Shaping a nanobody against a snake venom phospholipase A2 homolog

Our target is the basic phospholipase A2 homolog Ts-K49b, from the pit viper Trimeresurus stejnegeri. The site spans helices and neighbouring loops, mixing hydrophobic side chains with polar and positively charged ones.

Target sequence: GVIELTKMFVQEMGKNALTSYSLYGCNCGPGGRRKPMDATDSCCHVHKCCYKKLTDCDPIKDRYSYSWVNKAIVCGEDNPCLKEMCECDKAVAIRFRENLDTYDKKKKINLKLFCKKTSEQC

Starting nanobody: DVQLVESGGGLVQAGGSLRLSCAASGFSFFYYWDYWGRQAPGKGREWVSGIDTGGGRTAYASSVKGRFTISRDNAKNTLYLQMNNLKPEDTALYYCAREAFFLHLSVKYWGQGTQVTVSS

Backbone model:
């Protein structure tokens, strides 16, 4: 759920990064998938696509277990849907960290009305 | 863990004023938008006013603009609605709401509401 996703994000990115990505670009924040503006925006697009594979669990409310071992996220869930959710959340947290070098402060609070509605397909 | 609790409702004469409060808890790591809405008996929910946590931007429904003022005290984590020049048509259950965002996820939270009754 969102609790685990938020914790993973803080583990990879630090607590001070929490507000830097909530409205970033065209895909970070509320709404459907849009054409990504850059690599950081693409992280949110890919994560939305990853969540579309979840069929029997709620990515907002459902809880799952994971471990933080030697500064790495380890997914150990037995339930297939929760395991996939954990892997989606792990992957996006790592992907955000890997794309810090191209983060653009001008896109931190982006007006979505200027985004192209034609999104990349998953 | 996330709770919104309204207070300050009551019975007031037309032309009077009330200040509603909404105490928020459990919001330590989301960007969010706060709203006041209302529901009159036998009617649907009406959006009244909203405020942005990030920029202090405010918006009002045309029916209340100039009479109502939304504000927030971040130190107390409390949302306010100052209602002046109240009219009988303002009679409703008033509720606060918060839409919290993280990445591409949004979660909506609602209070239970506080009754405002404006007599002629």
């Amino acid at each position: 759920g969102v609790i685990e996703l938020t914790k993973m994000f803080v583990q990879e990115m630090g607590k001070n990064a929490l507000t830097s990505y909530s409205l970033y670009g065209c895909n970070c924040g509320p709404g459907g998938r849009r054409k990504p503006m850059d690599a950081t925006d693409s992280c949110c697009h890919v994560h939305k696509c990853c969540y579309k594979k979840l069929t029997d669990c709620d990515p907002i409310k459902d809880r799952y277990s994971y471990s933080w071992v030697n500064k790495a996220i380890v997914c150990g869930e037995d339930n297939p849907c929760l395991k996939e959710m954990c892997e989606c959340d792990k992957a996006v947290a790592i992907r955000f960290r890997e794309n810090l070098d191209t983060y653009d402060k001008k896109k931190k609070i982006n007006l979505k009305l200027f985004c192209k509605k034609t999104s990349e397909q998953c | 863990d996330v709770q919104l609790v309204e207070s300050g409702g009551g019975l007031v004469q037309a032309g009077g004023s009330l200040r509603l409060s909404c105490a928020a808890s459990g919001f330590s790591f989301f960007y969010y938008w706060d709203y006041w809405g209302r529901q009159a008996p036998g009617k649907g929910r009406e959006w009244v006013s909203g405020i942005d946590t990030g920029g202090g931007r405010t918006a009002y429904a045309s029916s209340v603009k100039g009479r109502f003022t939304i504000s927030r005290d971040n130190a107390k984590n409390t949302l306010y609605l100052q209602m002046n020049n109240l009219k009988p048509e303002d009679t409703a259950l008033y509720y606060c709401a918060r839409e919290a965002f993280f990445l591409h996820l949004s979660v909506k939270y609602w209070g239970q509401g506080t009754q405002v009754t404006v007599s002629s």

Every structure and outcome here is computed rather than measured. Numbering runs sequentially along each chain, not by an antibody scheme. Changes are always in the binder and are judged against the best design so far, initially a nanobody that cannot be placed reliably on the target.

How does a mutant with F102L and H104W, both in the third binding loop, CDR3, fare against the start? Prediction: it fares worse. Neither design has a dependable pose, so contacts cannot tell us why. We keep the start.

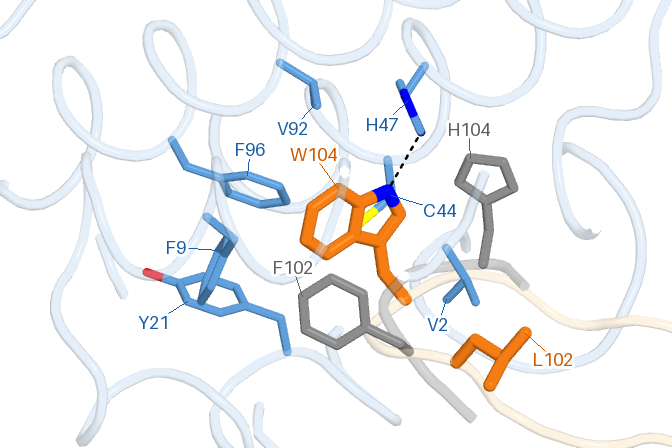
H104W and F102L, with old side chains gray, new ones orange, and target residues, including Phe9, Tyr21 and His47, blue. Each close-up shows one of several predicted models, with close polar atoms joined by dashes; the text goes by what most predictions agree on, which may be fewer bonds.

Do the prospects for binding survive Y31N in CDR1 and H104Y in CDR3? Prediction: yes, and they improve. A credible pose appears, with binder Asn31 against target Leu18. Binder Tyr104 rests on target Gly29 and Lys48, hydrogen-bonds to His47, and pairs backbone to backbone with Cys28. Tyrosine offers both a broad ring and a hydroxyl, which may suit this partly polar patch, but either change could be responsible. Both carry forward.

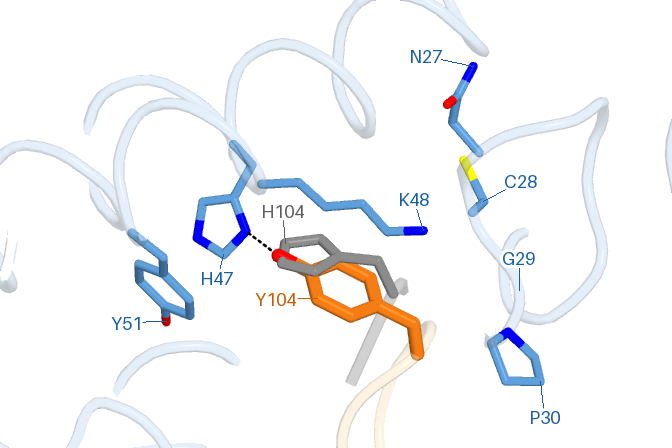
H104Y beside target Cys28, Gly29, His47 and Lys48.

Would F30D in CDR1, with A100I, F102V and V107Q in CDR3, hurt the binder's grip? Prediction: no, it would improve it. Binder Ile100 packs against target Val2, which alanine only grazes. The smaller Val102 gives up target Thr6 and Phe9, keeps Leu5 and Leu18, and adds Val2, while Gln107 stays on target Ile60 and Lys61. Asp30 leaves target Ile3 and Thr6, and binder Phe27 moves onto that threonine. The loops may fit better overall, and we keep all four changes.

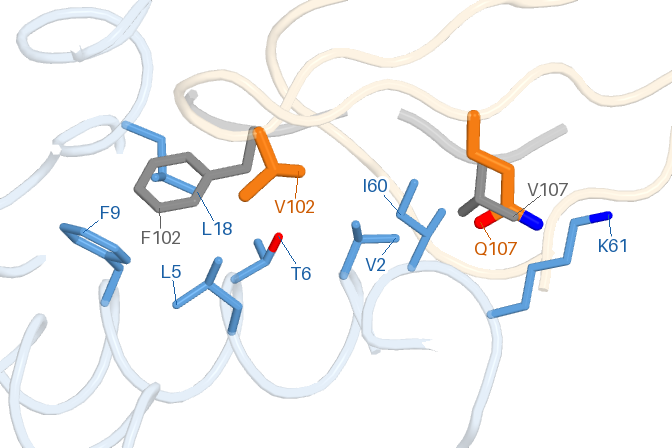
F102V and V107Q among target Val2, Leu5, Leu18, Ile60 and Lys61.

Is binding gained or reduced with S28D and W33Y in CDR1 and S106A in CDR3? Prediction: reduced. Binder Asp28 forms a new salt bridge with target Lys7, but other contacts go, including binder Phe27 on target Thr6. Position 33 has no steady contact either way, and 106 still just brushes target Ile60. An attractive charge pair does not guarantee a better design, and we drop this mutant.

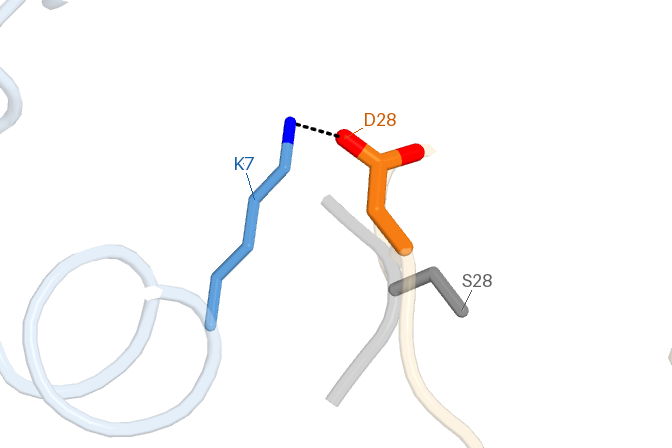
S28D near target Lys7, with the old binder laid onto the new pose.

How would you characterise the impact of the CDR1 changes F29A and N31H on the bound state? Prediction: it is destabilised. Binder Phe29 covers target Val2 and Ile3, whereas alanine merely skims Thr6 and Leu18. His31 settles against target Thr19, but binder Phe27 loses its packing. The lost hydrophobic contact plausibly outweighs the gains, and neither change stays.

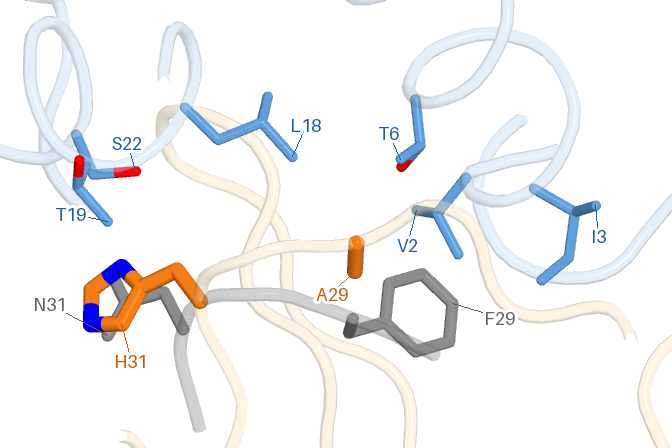
F29A and N31H with target Val2, Ile3, Thr6, Leu18 and Thr19.

How does a mutant with Y104L and L105W in CDR3 compare with the best design so far? Prediction: it fares far worse. No reliable pose remains. Leucine lacks the ring and hydroxyl that Tyr104 presents to target His47 and Lys48, and tryptophan may be too bulky where Leu105 meets target Val2 and Tyr51. We cannot separate these effects, and we discard both changes.

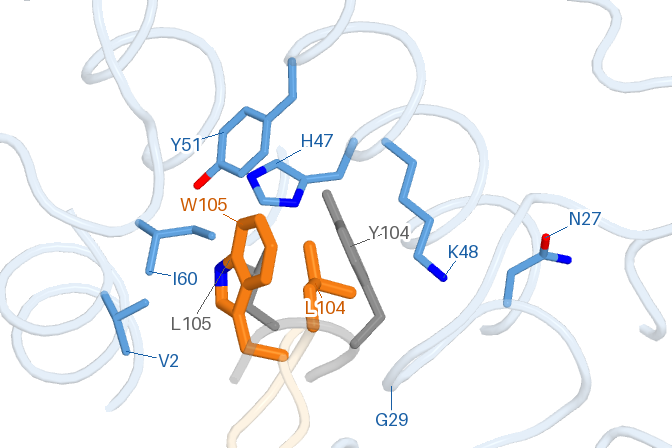
Y104L and L105W beside target Val2, His47, Lys48 and Tyr51.

Does binding survive V102I, L103T, L105W and Y109Q, all in CDR3, intact? Prediction: no, it weakens greatly. The binder's placement becomes uncertain. Its Leu103 normally nestles among target Phe9, Leu18, Tyr21 and Phe96, a greasy pocket probably ill suited to a small, polar threonine. Trp105 is again a suspect, though never tested alone. Nothing carries forward.

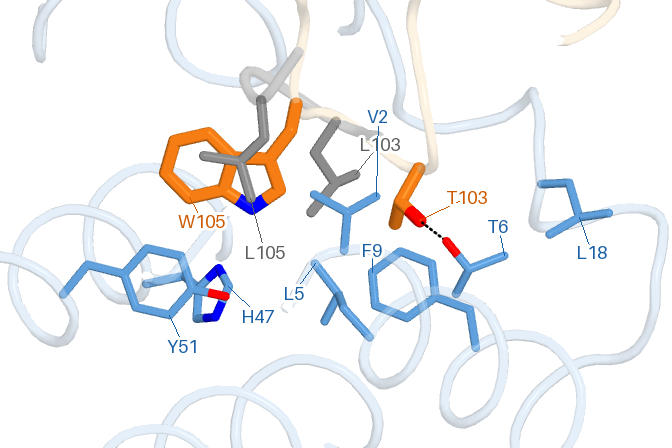
L103T and L105W with target Val2, Phe9, Leu18 and Tyr51.

Would S28D alone hurt the grip? Prediction: no, it would improve it slightly. Where serine has no lasting contact, binder Asp28 makes a backbone hydrogen bond with target Lys15, rather than the earlier salt bridge. Binder Phe29 shifts from target Val2 and Ile3 to Thr6, Lys7 and Val10, so the benefit may come from CDR1 resettling. We keep Asp28.

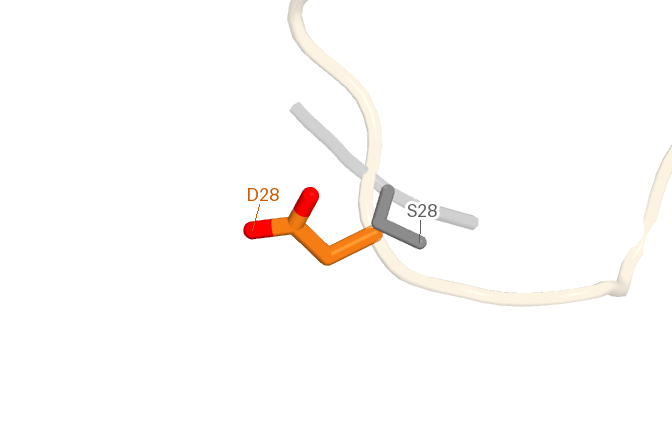
S28D, with the old binder laid onto the new pose and no target residue close enough to draw.

Is binding gained or reduced with G56S in CDR2 and E99L and S106A in CDR3? Prediction: gained, slightly. Binder positions 56 and 99 make no steady contact, and 106 only grazes target Val2 and Ile60, before and after, so contacts do not explain the gain. All three stay. With S28D and S106A now both accepted, W33Y looks the likeliest cause of their earlier joint setback.

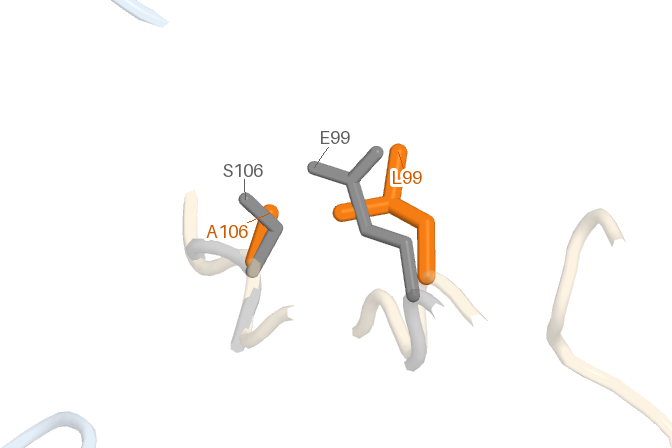
S106A and E99L, with no target residue near enough to appear.

What do D52N and T53S in CDR2, with Q107Y and K108D in CDR3, do to the bound state? Prediction: they destabilise it. Of these positions only 107 touches the target, where tyrosine adds Lys61 to Val2 and Ile60. Meanwhile binder Phe29 slips off target Val10 and Leu18 toward Ile3, which may be the cost. We set this mutant aside.

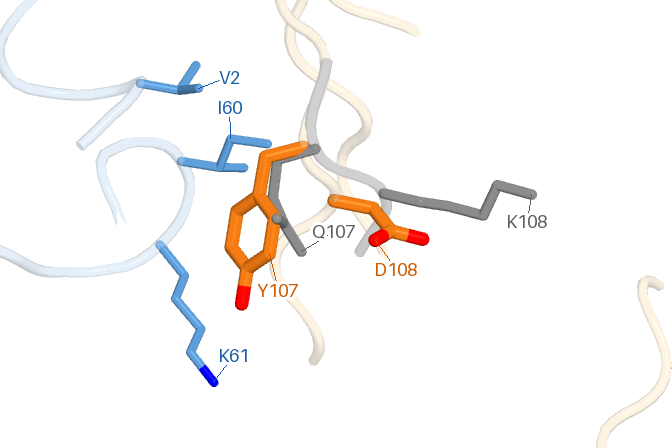
Q107Y and K108D with target Val2, Ile60 and Lys61.

How does a mutant with F27Q and N31K in CDR1 and Y104L in CDR3 fare? Prediction: far worse. It has no trustworthy pose. The changes disturb binder Phe27 on target Ile3 and Thr6, the hydrogen bond from Asn31 to target Thr6, and the network around binder Tyr104. Both mutants carrying Leu104 lose their pose, which suggests, without proving, that this position needs more than hydrophobic bulk. We keep none of these changes.

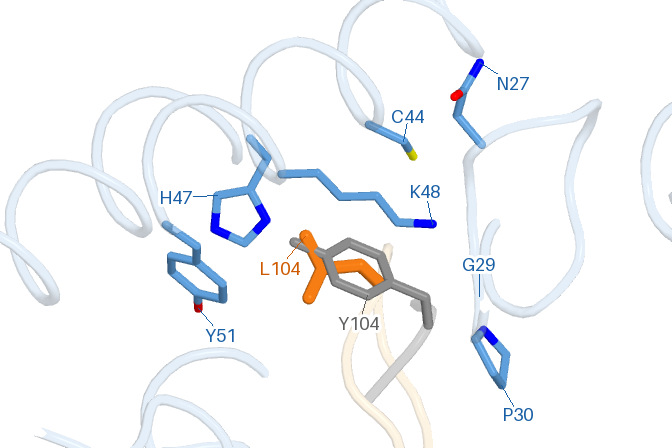
Y104L among target Gly29, His47, Lys48 and Tyr51.

Does binding come through the CDR3 changes I100F, L105V, A106L and Y109D intact? Prediction: no, it weakens sharply. Again the binder cannot be placed with confidence. Phenylalanine may crowd target Val2 where Ile100 fits, and valine may fall short of target Tyr51, which Leu105 reaches. Binder positions 106 and 109 have only glancing contacts beforehand but could also contribute. We discard the set.

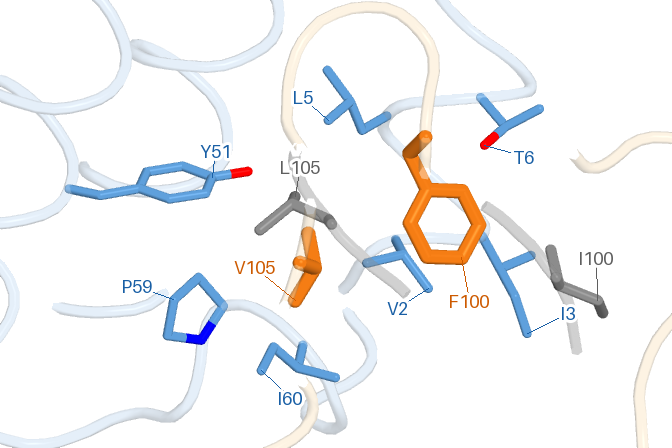
L105V and I100F near target Val2, Ile3, Tyr51 and Ile60.

Would F29Y in CDR1 and V102M in CDR3 loosen the grip? Prediction: no, they would tighten it slightly. Binder Tyr29 keeps target Thr6, Val10 and Leu18 and trades Lys7 for Lys15. Met102 leaves target Val2, keeps Leu5, and reaches Thr6, Phe9 and Leu18. Its long, flexible side chain may fill this hydrophobic surface better, though the credit belongs to the pair. Both carry forward.

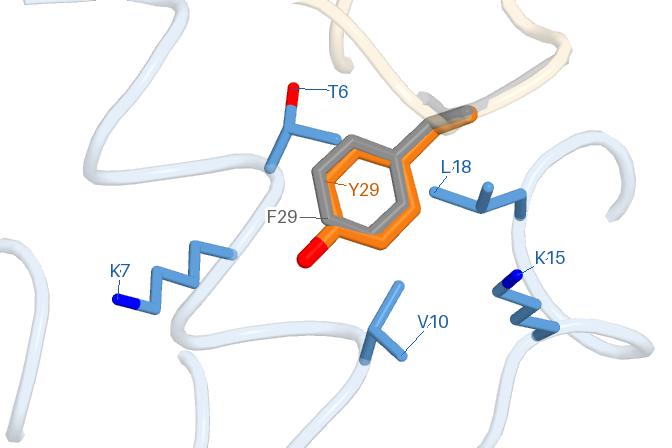
F29Y beside target Thr6, Lys7, Val10, Lys15 and Leu18.

Is binding gained or reduced with Y29F and Y104H, which restore two starting residues? Prediction: reduced. Binder His104 keeps the hydrogen bonds to target Cys28 and His47, but loses the packing on Gly29 and the bond to the Lys48 backbone, perhaps because it is shorter. Binder Phe29 also swaps target Lys15 back for Lys7, so the blame may be shared. We retain both tyrosines.

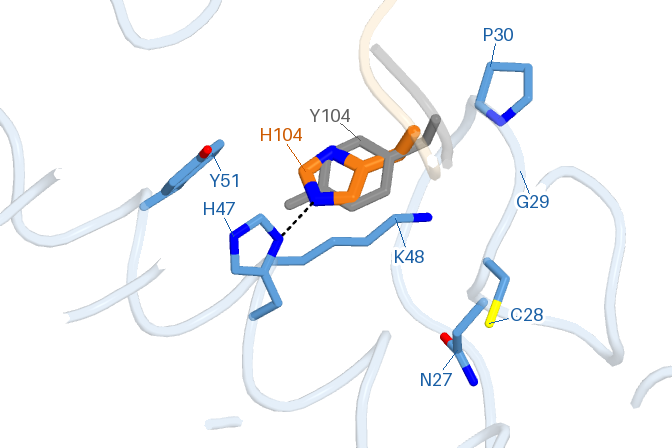
Y104H with target Cys28, Gly29, His47, Lys48 and Tyr51.

How would you characterise the impact of N31Y in CDR1 with M102Y, L103M and L105I in CDR3? Prediction: the bound state is strongly destabilised. No convincing pose survives. Tyrosines may be too large where Asn31 hydrogen-bonds to target Thr6 and Met102 lies against target Leu5 and Phe9. Reshaping the two leucines could also spoil their fit against target Tyr21, Phe96 and Tyr51. None of these changes stays.

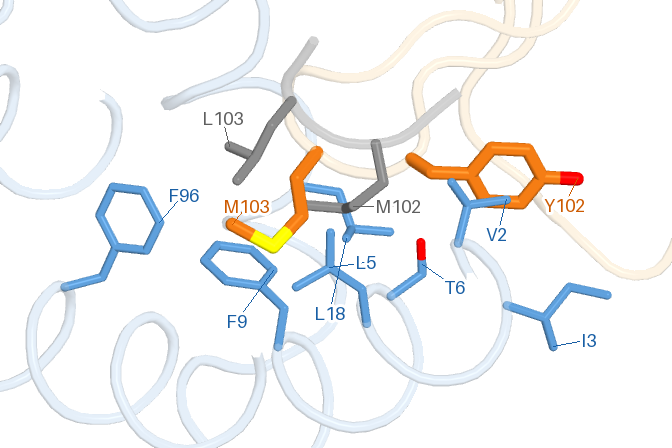
L103M and M102Y among target Leu5, Phe9, Leu18 and Phe96.

The best design overall is therefore the one completed by F29Y and V102M. It is predicted to bind far better than the start, with moderate confidence in its interface.

Final sequence: DVQLVESGGGLVQAGGSLRLSCAASGFDYDNYWDYWGRQAPGKGREWVSGIDTGGSRTAYASSVKGRFTISRDNAKNTLYLQMNNLKPEDTALYYCARLIFMLYLAQKYWGQGTQVTVSS

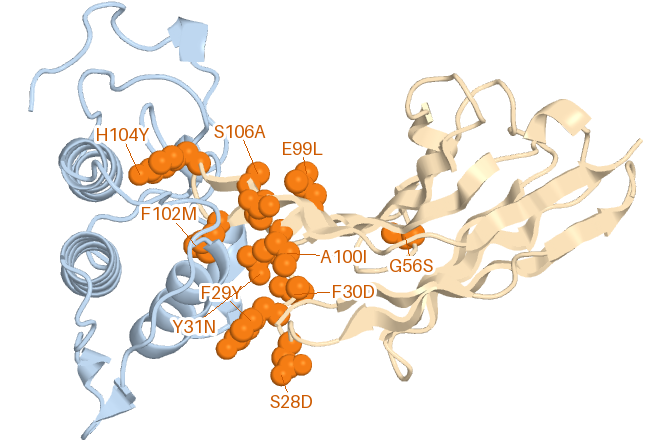
The final complex, with the target pale blue, the binder pale orange, and side chains that differ from the start as orange spheres.

So what does this target want? The predictions favour a CDR3 with fitted, nonaromatic hydrophobic side chains: Ile100 on target Val2, Met102 on target Leu5, Phe9 and Leu18, Leu103 on target Tyr21 and Phe96, and Leu105 on target Tyr51. In their midst they favour tyrosine at 104, combining packing with hydrogen bonds to target Cys28, His47 and Lys48. In CDR1 they favour aromatic rings at 27 and 29 along the target's first helix, and a compact, polar Asn31 by target Thr6. At the edge, binder Gln107 meets target Ile60 and Lys61, and binder Asp1 forms a salt bridge with target Arg63.

Although the evidence comes from combined changes, the predictions discourage removing those CDR1 rings, replacing Tyr104 with leucine or histidine, altering Leu103 or Leu105, and trusting a new salt bridge without checking the packing around it.